The starting design was a 64-residue helical minibinder that sat with its second and third helices against a DUF192 domain-containing protein from Gammaproteobacteria. None of the binders described here was made or assayed, so every structure and every effect on binding is a computed prediction.

Target sequence: MSEANQRRCCRSADGALGVLLPEVRIANTFMSRLIGLLSRSSLGLTEGLLITPCTSIHTFFMRFPIDVVFLDANNRVLGFSTMIKPNRVRLAPRGTKSVLEVAEGNVTRTGIRLDDILIFD

Starting binder sequence: MLELFIKSQKRAAKKMKPKNQKGFKKYLKKIVKLIKKIPDPEEAKQGMLGFALAVAKEMAIENQ

Structure prediction before any mutation:
């Protein structure tokens, strides 16, 4: 692992051609999940933050809008919300176990669709 | 409202595993500074409630 807690996000059905985000960080500890993106002033188009476990999102105190993708236990896309402004709360679809946060507009740009299975490697 | 929020979050910190307490207390100071800059009292209240909920959820995960 060249960088700690960094993975790429791929669409399973696309194999090697399915890299959607080359730079995804994993928030899987108490403090990393609590902090989320609050330490950031922006996200690049190639970046994401996977929060796991996670069943809801809020953007209080955030400095920029985001898109989010809701994933079940098998990383299947259950839904997504785009252009979430700071200081908002969003309920996740039932069955959500983790949330992928990406730059505003990036759900559309990457073409993530319902029932895609994502791989973080 | 802010005083009660701070008291409740310091109480929550005492219940956290020791490895998380220092980082949380440092982070809480940053959150309090941000709340003080919010001119709208309702927005400040929603931020405090949202943060407290997030902390409670993280503590529940830690205790599973």
């Amino acid at each position: 692992m060249s960088e700690a807690n960094q993975r790429r996000c791929c669409r399973s059905a696309d194999g090697a051609l399915g890299v959607l985000l080359p730079e995804v960080r994993i928030a899987n500890t108490f403090m990393s999940r609590l902090i989320g993106l609050l330490s950031r002033s922006s996200l690049g188009l190639t970046e994401g933050l996977l929060i796991t476990p996670c069943t809801s999102i809020h953007t209080f105190f955030m400095r920029f809008p985001i898109d989010v993708v809701f994933l079940d236990a098998n990383n299947r896309v259950l839904g997504f919300s785009t252009m979430i402004k700071p200081n908002r709360v969003r309920l996740a679809p039932r069955g959500t176990k983790s949330v992928l946060e990406v730059a505003e507009g990036n759900v559309t740009r990457t073409g993530i669709r319902l029932d895609d299975i994502l791989i973080f490697d | 409202m802010l005083e009660l929020f701070i008291k409740s979050q310091k109480r929550a910190a005492k219940k956290m595993k020791p490895k998380n307490q220092k980082g949380f207390k440092k982070y809480l100071k940053k959150i309090v500074k941000l709340i003080k800059k919010i001119p709208d009292p309702e927005e400040a209240k929603q931020g405090m409630l949202g943060f407290a909920l997030a902390v409670a959820k993280e503590m529940a995960i830690e205790n599973q």

One part of the site was a largely hydrophobic target helix carrying F30, M31, R33, L34 and I35. The binder surrounded target F30 with M16, N20, E58, M59 and E62, covered target L34 with F24, Y27, F51, V55 and E58, and made a salt bridge from E58 to target R33. The rest of the site lay in target loops. There, binder I31, I35 and I38 gathered around target F61, binder I61 rested by target P53, and binder E43 and K57 hydrogen-bonded to target N87 and S56, respectively. This design was the lead to begin with, and each variant was built on the lead of the moment.

The first variant combined I to W at position 38 with E to M at position 62, and in predicted binding it was a step backward. Both new side chains kept the old partners, W38 against target F61 and M62 against target F30. Elsewhere, binder I31 came off F61 and binder M59 came off F30. The replacements may have crowded out neighbors that already covered these rings, though the blame could not be divided between them.

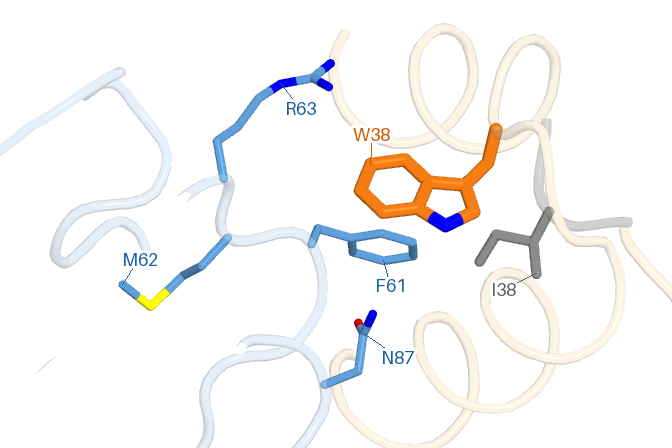
I to W at binder position 38, near target F61, M62, R63 and N87, with the old side chain gray, the new one orange and target residues blue. In every panel, a dashed line is a polar contact in that particular model; only those that persist from model to model count as bonds in the text.

Y to H at position 27 was computed next, and the outcome was positive for binding. From the second helix, the histidine lay against target M31, L34 and I35, just as the tyrosine had, so the contacts alone did not account for the gain. A smaller ring may simply have fitted more comfortably against this helix. The H27 design became the current lead.

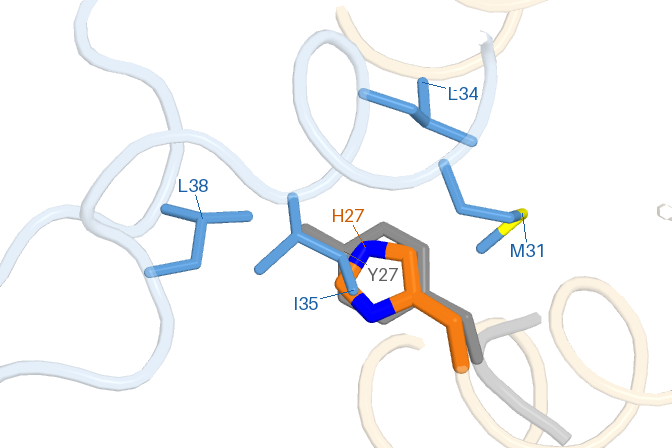
Y to H at binder position 27, beside target M31, L34, I35 and L38.

When L to F at position 34 and E to Y at position 43 were modeled together, the complex was strongly destabilized. Binder F34 met target F61 as the leucine had in the lead, and Y43 leaned on target N87, which the glutamate by now only grazed. Binder F51 also closed on F61, while binder I61 left target P53. Extra aromatic bulk at this end may have shifted the binder enough to loosen the other.

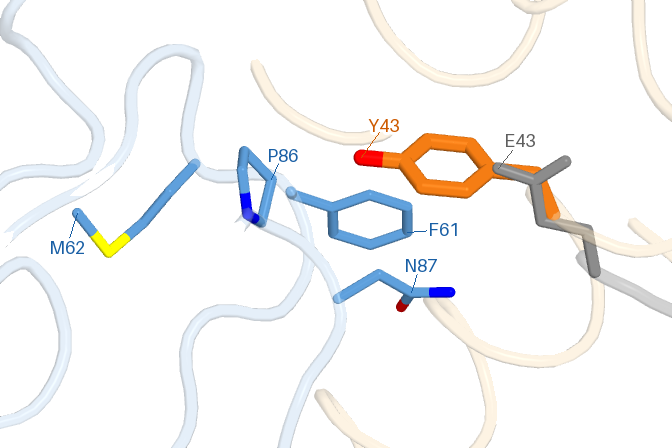
E to Y at binder position 43, with target F61, M62, P86 and N87.

H to W at position 27, paired with I to L at position 35, was predicted to bind less well than the current lead. The tryptophan kept target M31, L34 and I35 and extended to target L38, while binder L35 stayed on target F61. The wider reach brought no net benefit. That fitted a preference for a compact residue at 27, but the altered branching at 35 could equally have been responsible.

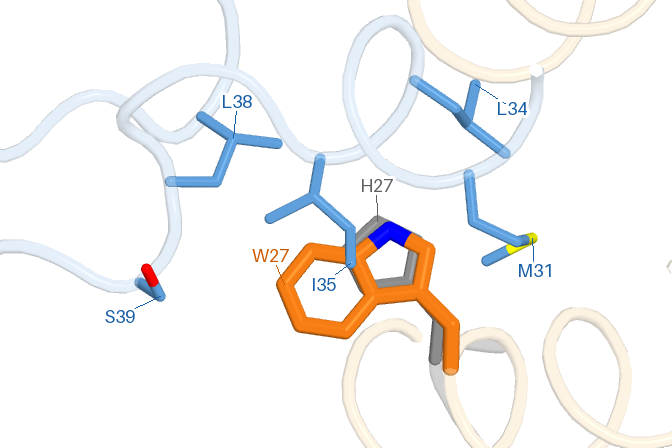
H to W at binder position 27, among target M31, L34, I35, L38 and S39.

For M to Y at position 16 with I to V at position 38, the computed outcome was sharply negative. In the lead, these loop residues lay at opposite ends of the interface, M16 on target F30 and I38 just brushing target F61. The variant could not be placed reliably on the target, which left no new contacts to interpret.

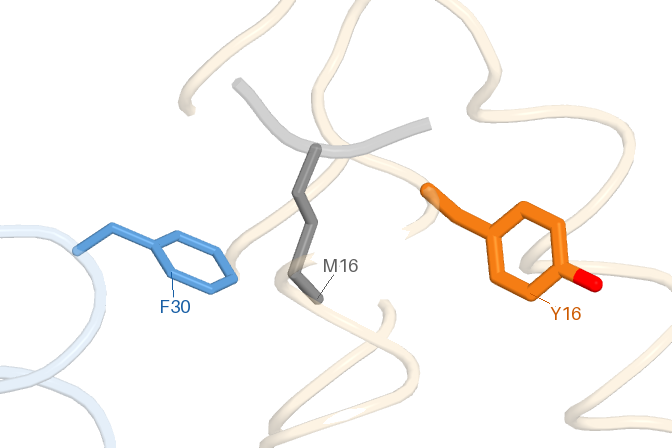
M to Y at binder position 16, near target F30.

Modeling F to L at position 24 with L to F at position 34 greatly weakened the complex. Binder F24 had covered target L34, whereas the leucine only skimmed target M31 and L34, and binder H27 and E58 lost their hold on target L34 too. As in the earlier variant with F34, that ring sat on target F61, binder F51 joined it, and binder I61 left target P53. The repetition suggested that F34 drove this rearrangement, although it was never tried alone.

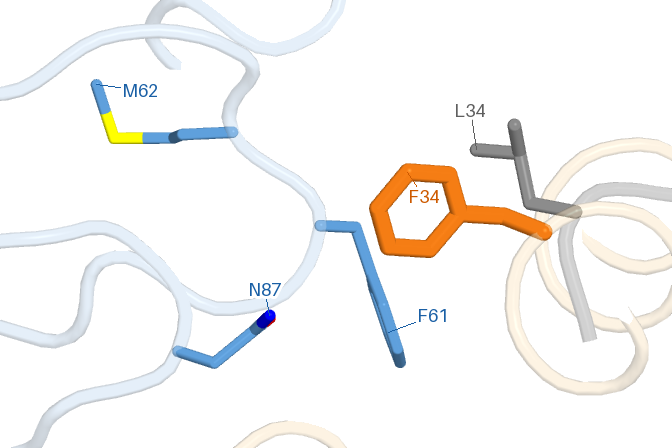
L to F at binder position 34, with target F61, M62 and N87.

In terms of predicted binding, G to Q at position 23 was a setback. The glycine, in the second helix, had been only marginally in touch with target M31, and the glutamine lay properly against it. Perhaps a polar amide was a poor partner for methionine, or the helices were better off with no side chain between them here.

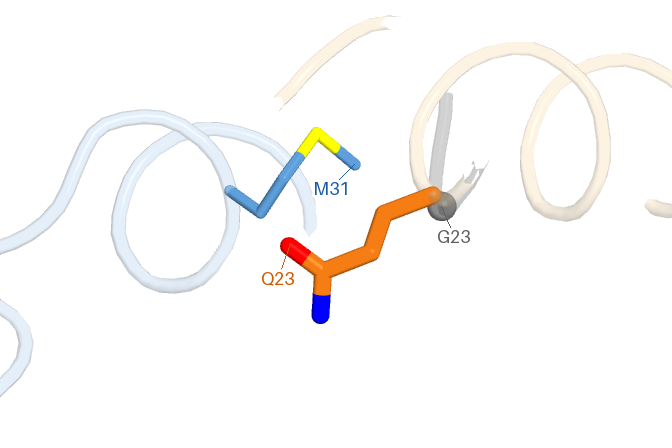
G to Q at binder position 23, next to target M31.

M to Y at position 16 was then computed with F to W at position 51, and binding came out much worse. Y16 kept the contact with target F30. In the third helix, W51 spread across target L34, L38 and F61, where the lead's phenylalanine had only a slight contact with F61. Binder F24 picked up target F30, but binder N20 lost it, H27 lost target L34 and I61 lost target P53. A large ring in the middle of the interface may have acted as a wedge, though Y16 could also have contributed.

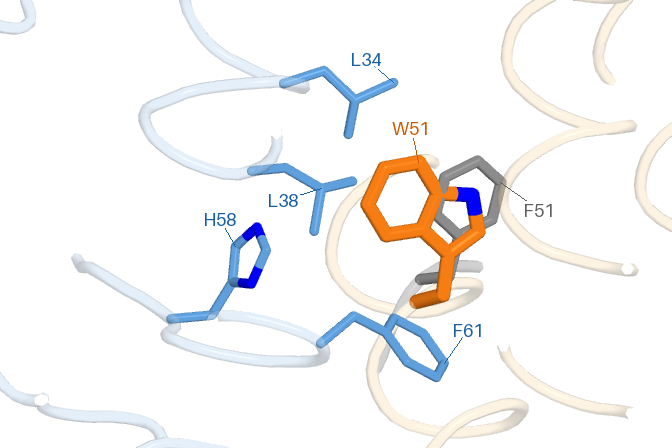
F to W at binder position 51, among target L34, L38, H58 and F61.

With I to L at position 38 and A to S at position 54, the modeled complex was severely destabilized and no dependable pose emerged. In the lead, I38 sat at the fringe of target F61 and A54 tucked against target H58. A hydroxyl in that close contact might have lacked a hydrogen-bonding partner, but without a pose this remained conjecture.

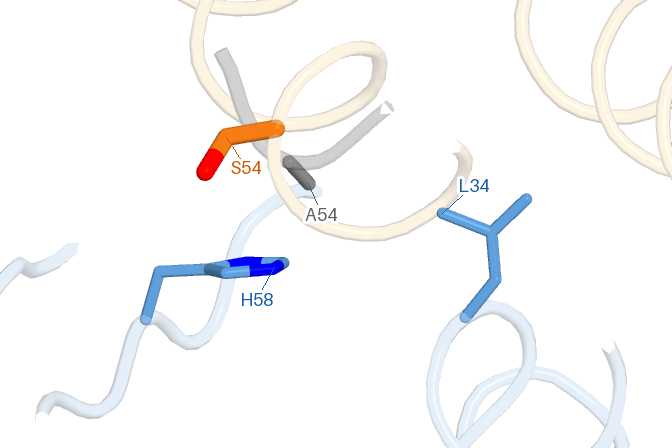
A to S at binder position 54, with the variant laid onto the lead's pose beside target L34 and H58.

On its own, E to V at position 62 was a large step backward in predicted binding. The valine, in the binder's C-terminal loop, touched target F30 as the glutamate had, so the contacts offered little explanation. Evidently a more hydrophobic side chain beside F30 was not enough, and the branched valine may have suited the local backbone poorly.

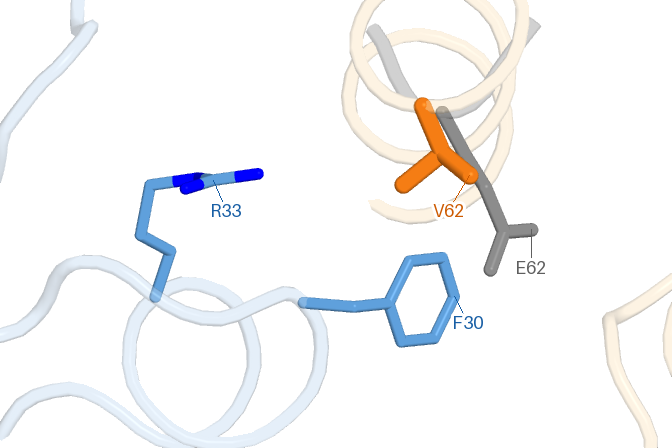
E to V at binder position 62, near target F30 and R33.

The calculation for I to Y at position 38 with E to R at position 58 was strongly unfavorable for binding, and gave no trustworthy pose. I38 had contributed only a glancing contact with target F61. Binder E58, however, had lain along target F30, R33 and L34 and paired its charge with R33. An arginine there would be expected to turn that attraction into repulsion.

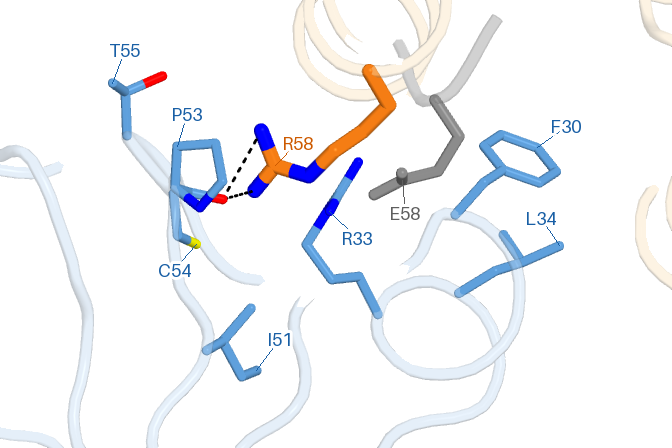
E to R at binder position 58, with target F30, R33, L34, I51, P53, C54 and T55.

When E to N at position 58 was modeled alone, the complex was again badly destabilized and its pose uncertain. This isolated the position. Asparagine is neutral and shorter than glutamate, so it could not form the salt bridge to target R33 and probably offered less surface to target F30 and L34. Charge and reach may both have mattered.

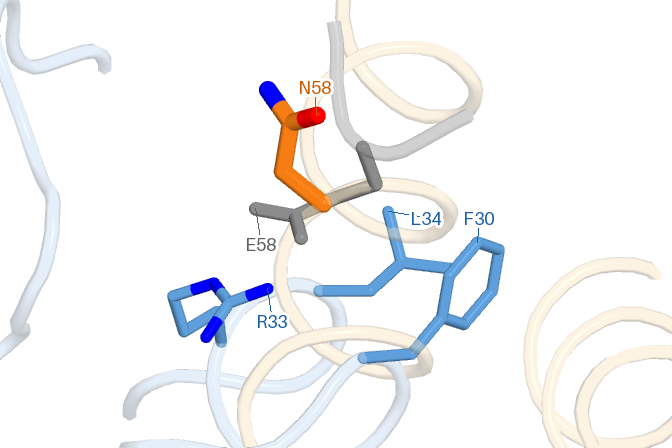
E to N at binder position 58, with the variant laid onto the lead's pose by target F30, R33 and L34.

M to R at position 16, together with I to V at position 38, fell far behind the current lead in predicted binding. It put a charge where methionine had covered target F30 and shortened the side chain near target F61. No reliable pose was found. The other variant containing V38 had behaved the same way, but it too had lost M16, so the two effects stayed entangled.

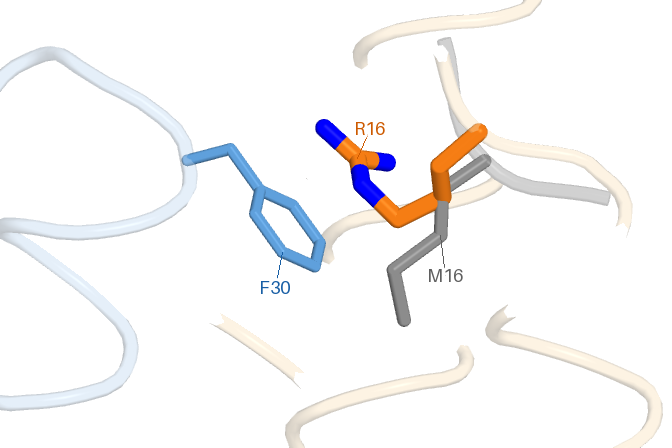
M to R at binder position 16, near target F30.

H to L at position 27 with G to T at position 50 was computed to be about flat for binding. The leucine kept target M31, L34 and I35, and T50 lay on target H58 and F60, where glycine had scarcely reached F60. Binder K30 gained a hydrogen bond to the backbone of target L38, and binder Q46 settled on target F60. Against that, binder A54 lost target H58 and I61 lost target P53. Gains and losses may have canceled, and the lead stayed as it was.

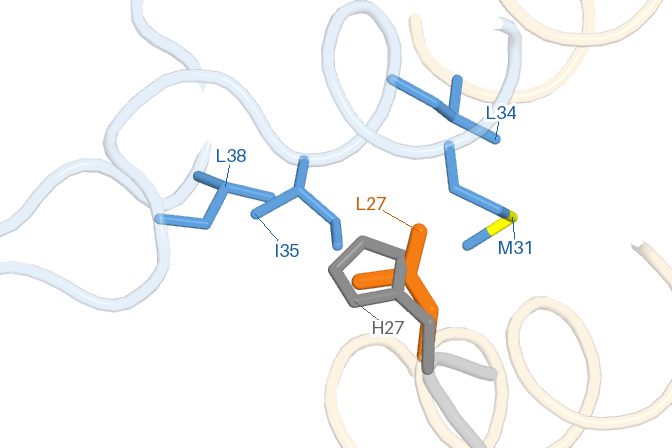
H to L at binder position 27, beside target M31, L34, I35 and L38.

Introducing G to P at position 47 and K to V at position 57 heavily destabilized the modeled complex, leaving no convincing pose. Both lay in the third helix, where G47 had passed lightly over target F60 and F61, and K57 had hydrogen-bonded to target S56, including its backbone. Proline tends to disrupt a helix and a valine side chain cannot make those bonds, so either mutation was a plausible cause.

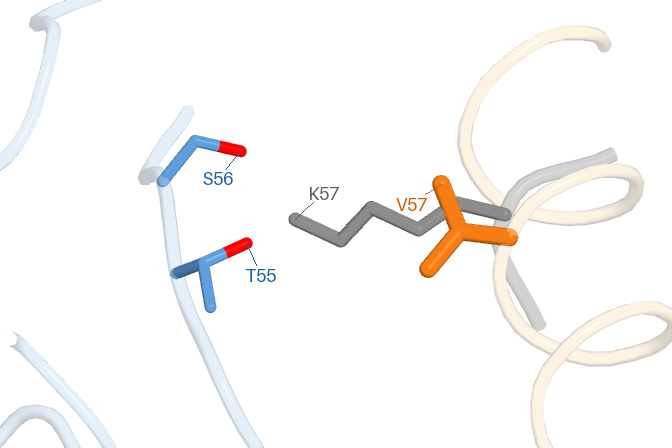
K to V at binder position 57, with the variant laid onto the lead's pose near target T55 and S56.

E to F at position 43 with E to W at position 58 was a loss in predicted binding. F43 made fuller contact with target N87 than the glutamate had. W58 kept target F30, R33 and L34 and added target I51 and C54, but gave up the salt bridge. Binder F24 also gained target F30, while binder A54 lost target H58. The decline was milder than with arginine or asparagine at 58, perhaps because the broad ring partly made up for the missing charge pair.

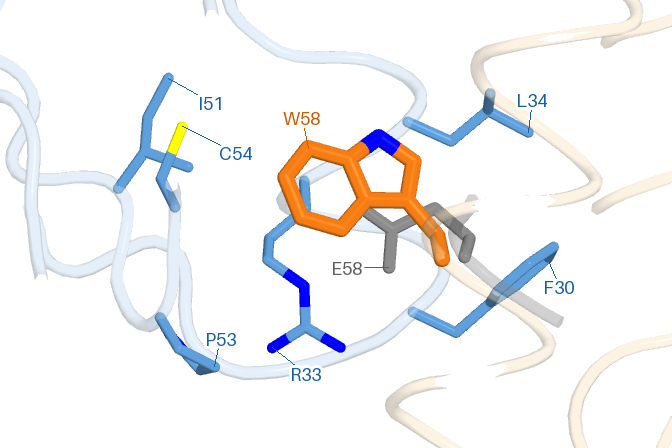
E to W at binder position 58, among target F30, R33, L34, I51, P53 and C54.

For L to K at position 34 with E to P at position 62, the computed effect on binding was favorable. K34 stayed against target F61, presumably through the hydrocarbon part of its flexible side chain. P62 had no consistent contact with the target, but binder Q64 took over on target F30 and hydrogen-bonded to target R33. Proline may have redirected the tail in a way that methionine and valine had not. Neither mutation could be credited separately, and both were carried into the new lead.

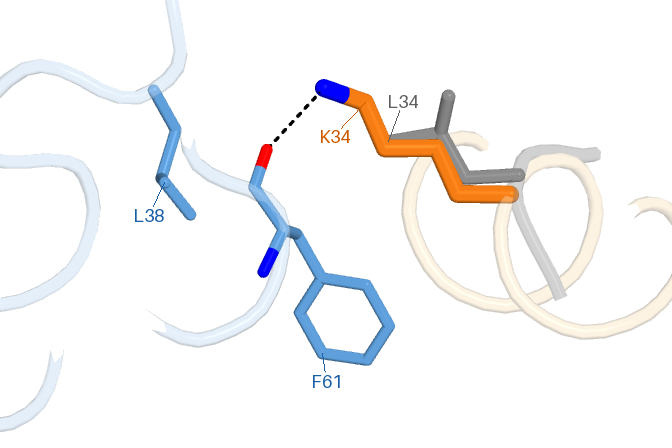
L to K at binder position 34, near target L38 and F61.

When V to N at position 55 and I to L at position 61 were modeled, the complex was much less stable than with the current lead. Binder V55 had sat firmly on target L34, while the polar asparagine hardly engaged target F30 or L34. Likewise, binder I61 had rested on target P53, and the leucine only grazed R33 and P53. Loosening these hydrophobic contacts probably explained the loss.

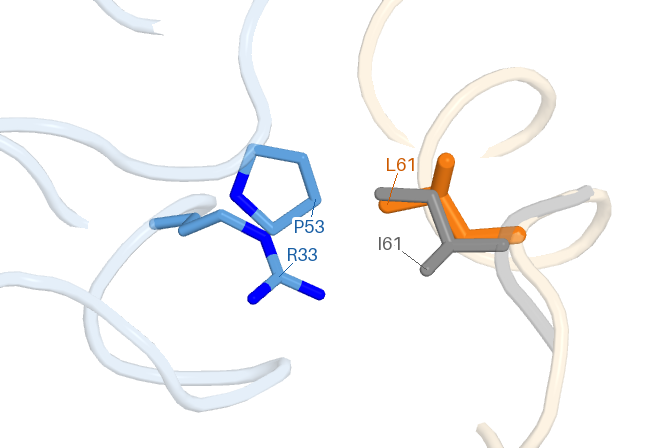
I to L at binder position 61, near target R33 and P53.

Q to Y at position 46 with G to R at position 47 was an improvement in predicted binding. Y46 kept the glutamine's contact with target F60, extended onto target N87 and hydrogen-bonded to its backbone. R47 lay along target F61 and N87, where glycine had only skirted F60 and F61. Together they appeared to extend the third helix's coverage of the target loops, with long side chains offering both packing surface and polar ends. The pair was kept, with its individual contributions unresolved.

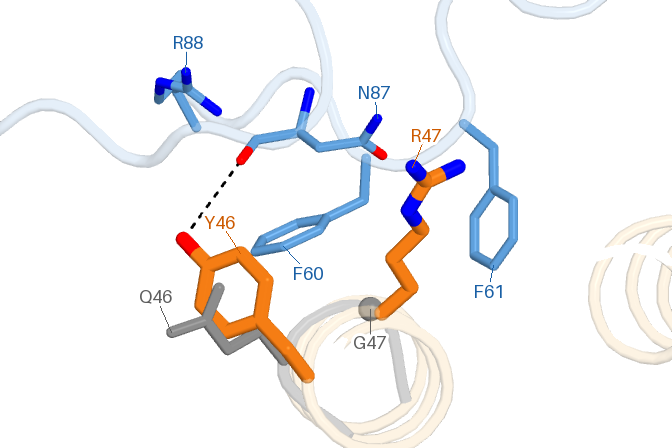
Q to Y at binder position 46 and G to R at position 47, with target F60, F61, N87 and R88.

That variant was the best design of the run. It carried H27, K34, Y46, R47 and P62, had a confidently modeled interface, and was predicted to bind far better than the starting design.

Final binder sequence: MLELFIKSQKRAAKKMKPKNQKGFKKHLKKIVKKIKKIPDPEEAKYRMLGFALAVAKEMAIPNQ

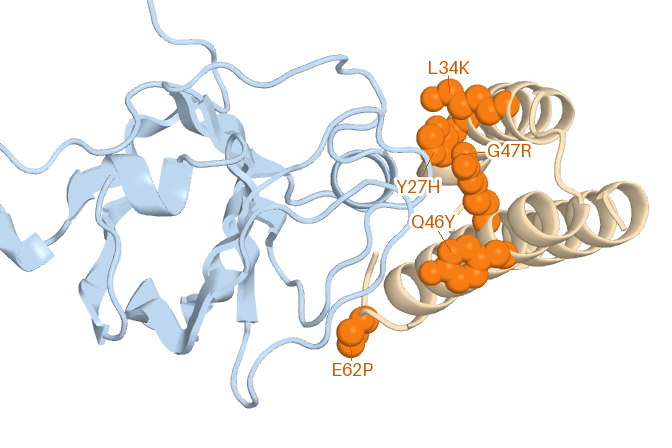
The whole final complex, with the target pale blue, the binder pale orange and the side chains that differ from the start as orange spheres.

Taken together, the predictions favored a binder that held both the target's hydrophobic helix and its neighboring loops. On the helix side, the clearest preference was for glutamate at binder 58, paired with target R33. Around it, the best design kept M16, N20 and M59 on target F30, F24 and V55 on target L34, a compact histidine at 27, and isoleucine at 61 on target P53. On the loop side, it used I31, K34 and I35 around target F61, a small alanine at 54 against target H58, and Y46 with R47 across target F60, F61 and N87. Proline at 62, favored alongside K34, left Q64 to meet target F30 and R33.

The models argued most directly against asparagine at binder 58, valine at 62 and glutamine at 23. Evidence from paired mutations also discouraged larger aromatics at 34 and 51, polar residues at 54 and 55, proline at 47, and replacing M16, F24, I38 or K57. Added contact was often a poor guide, and the predictions favored it when the existing hold on the target's helix was preserved.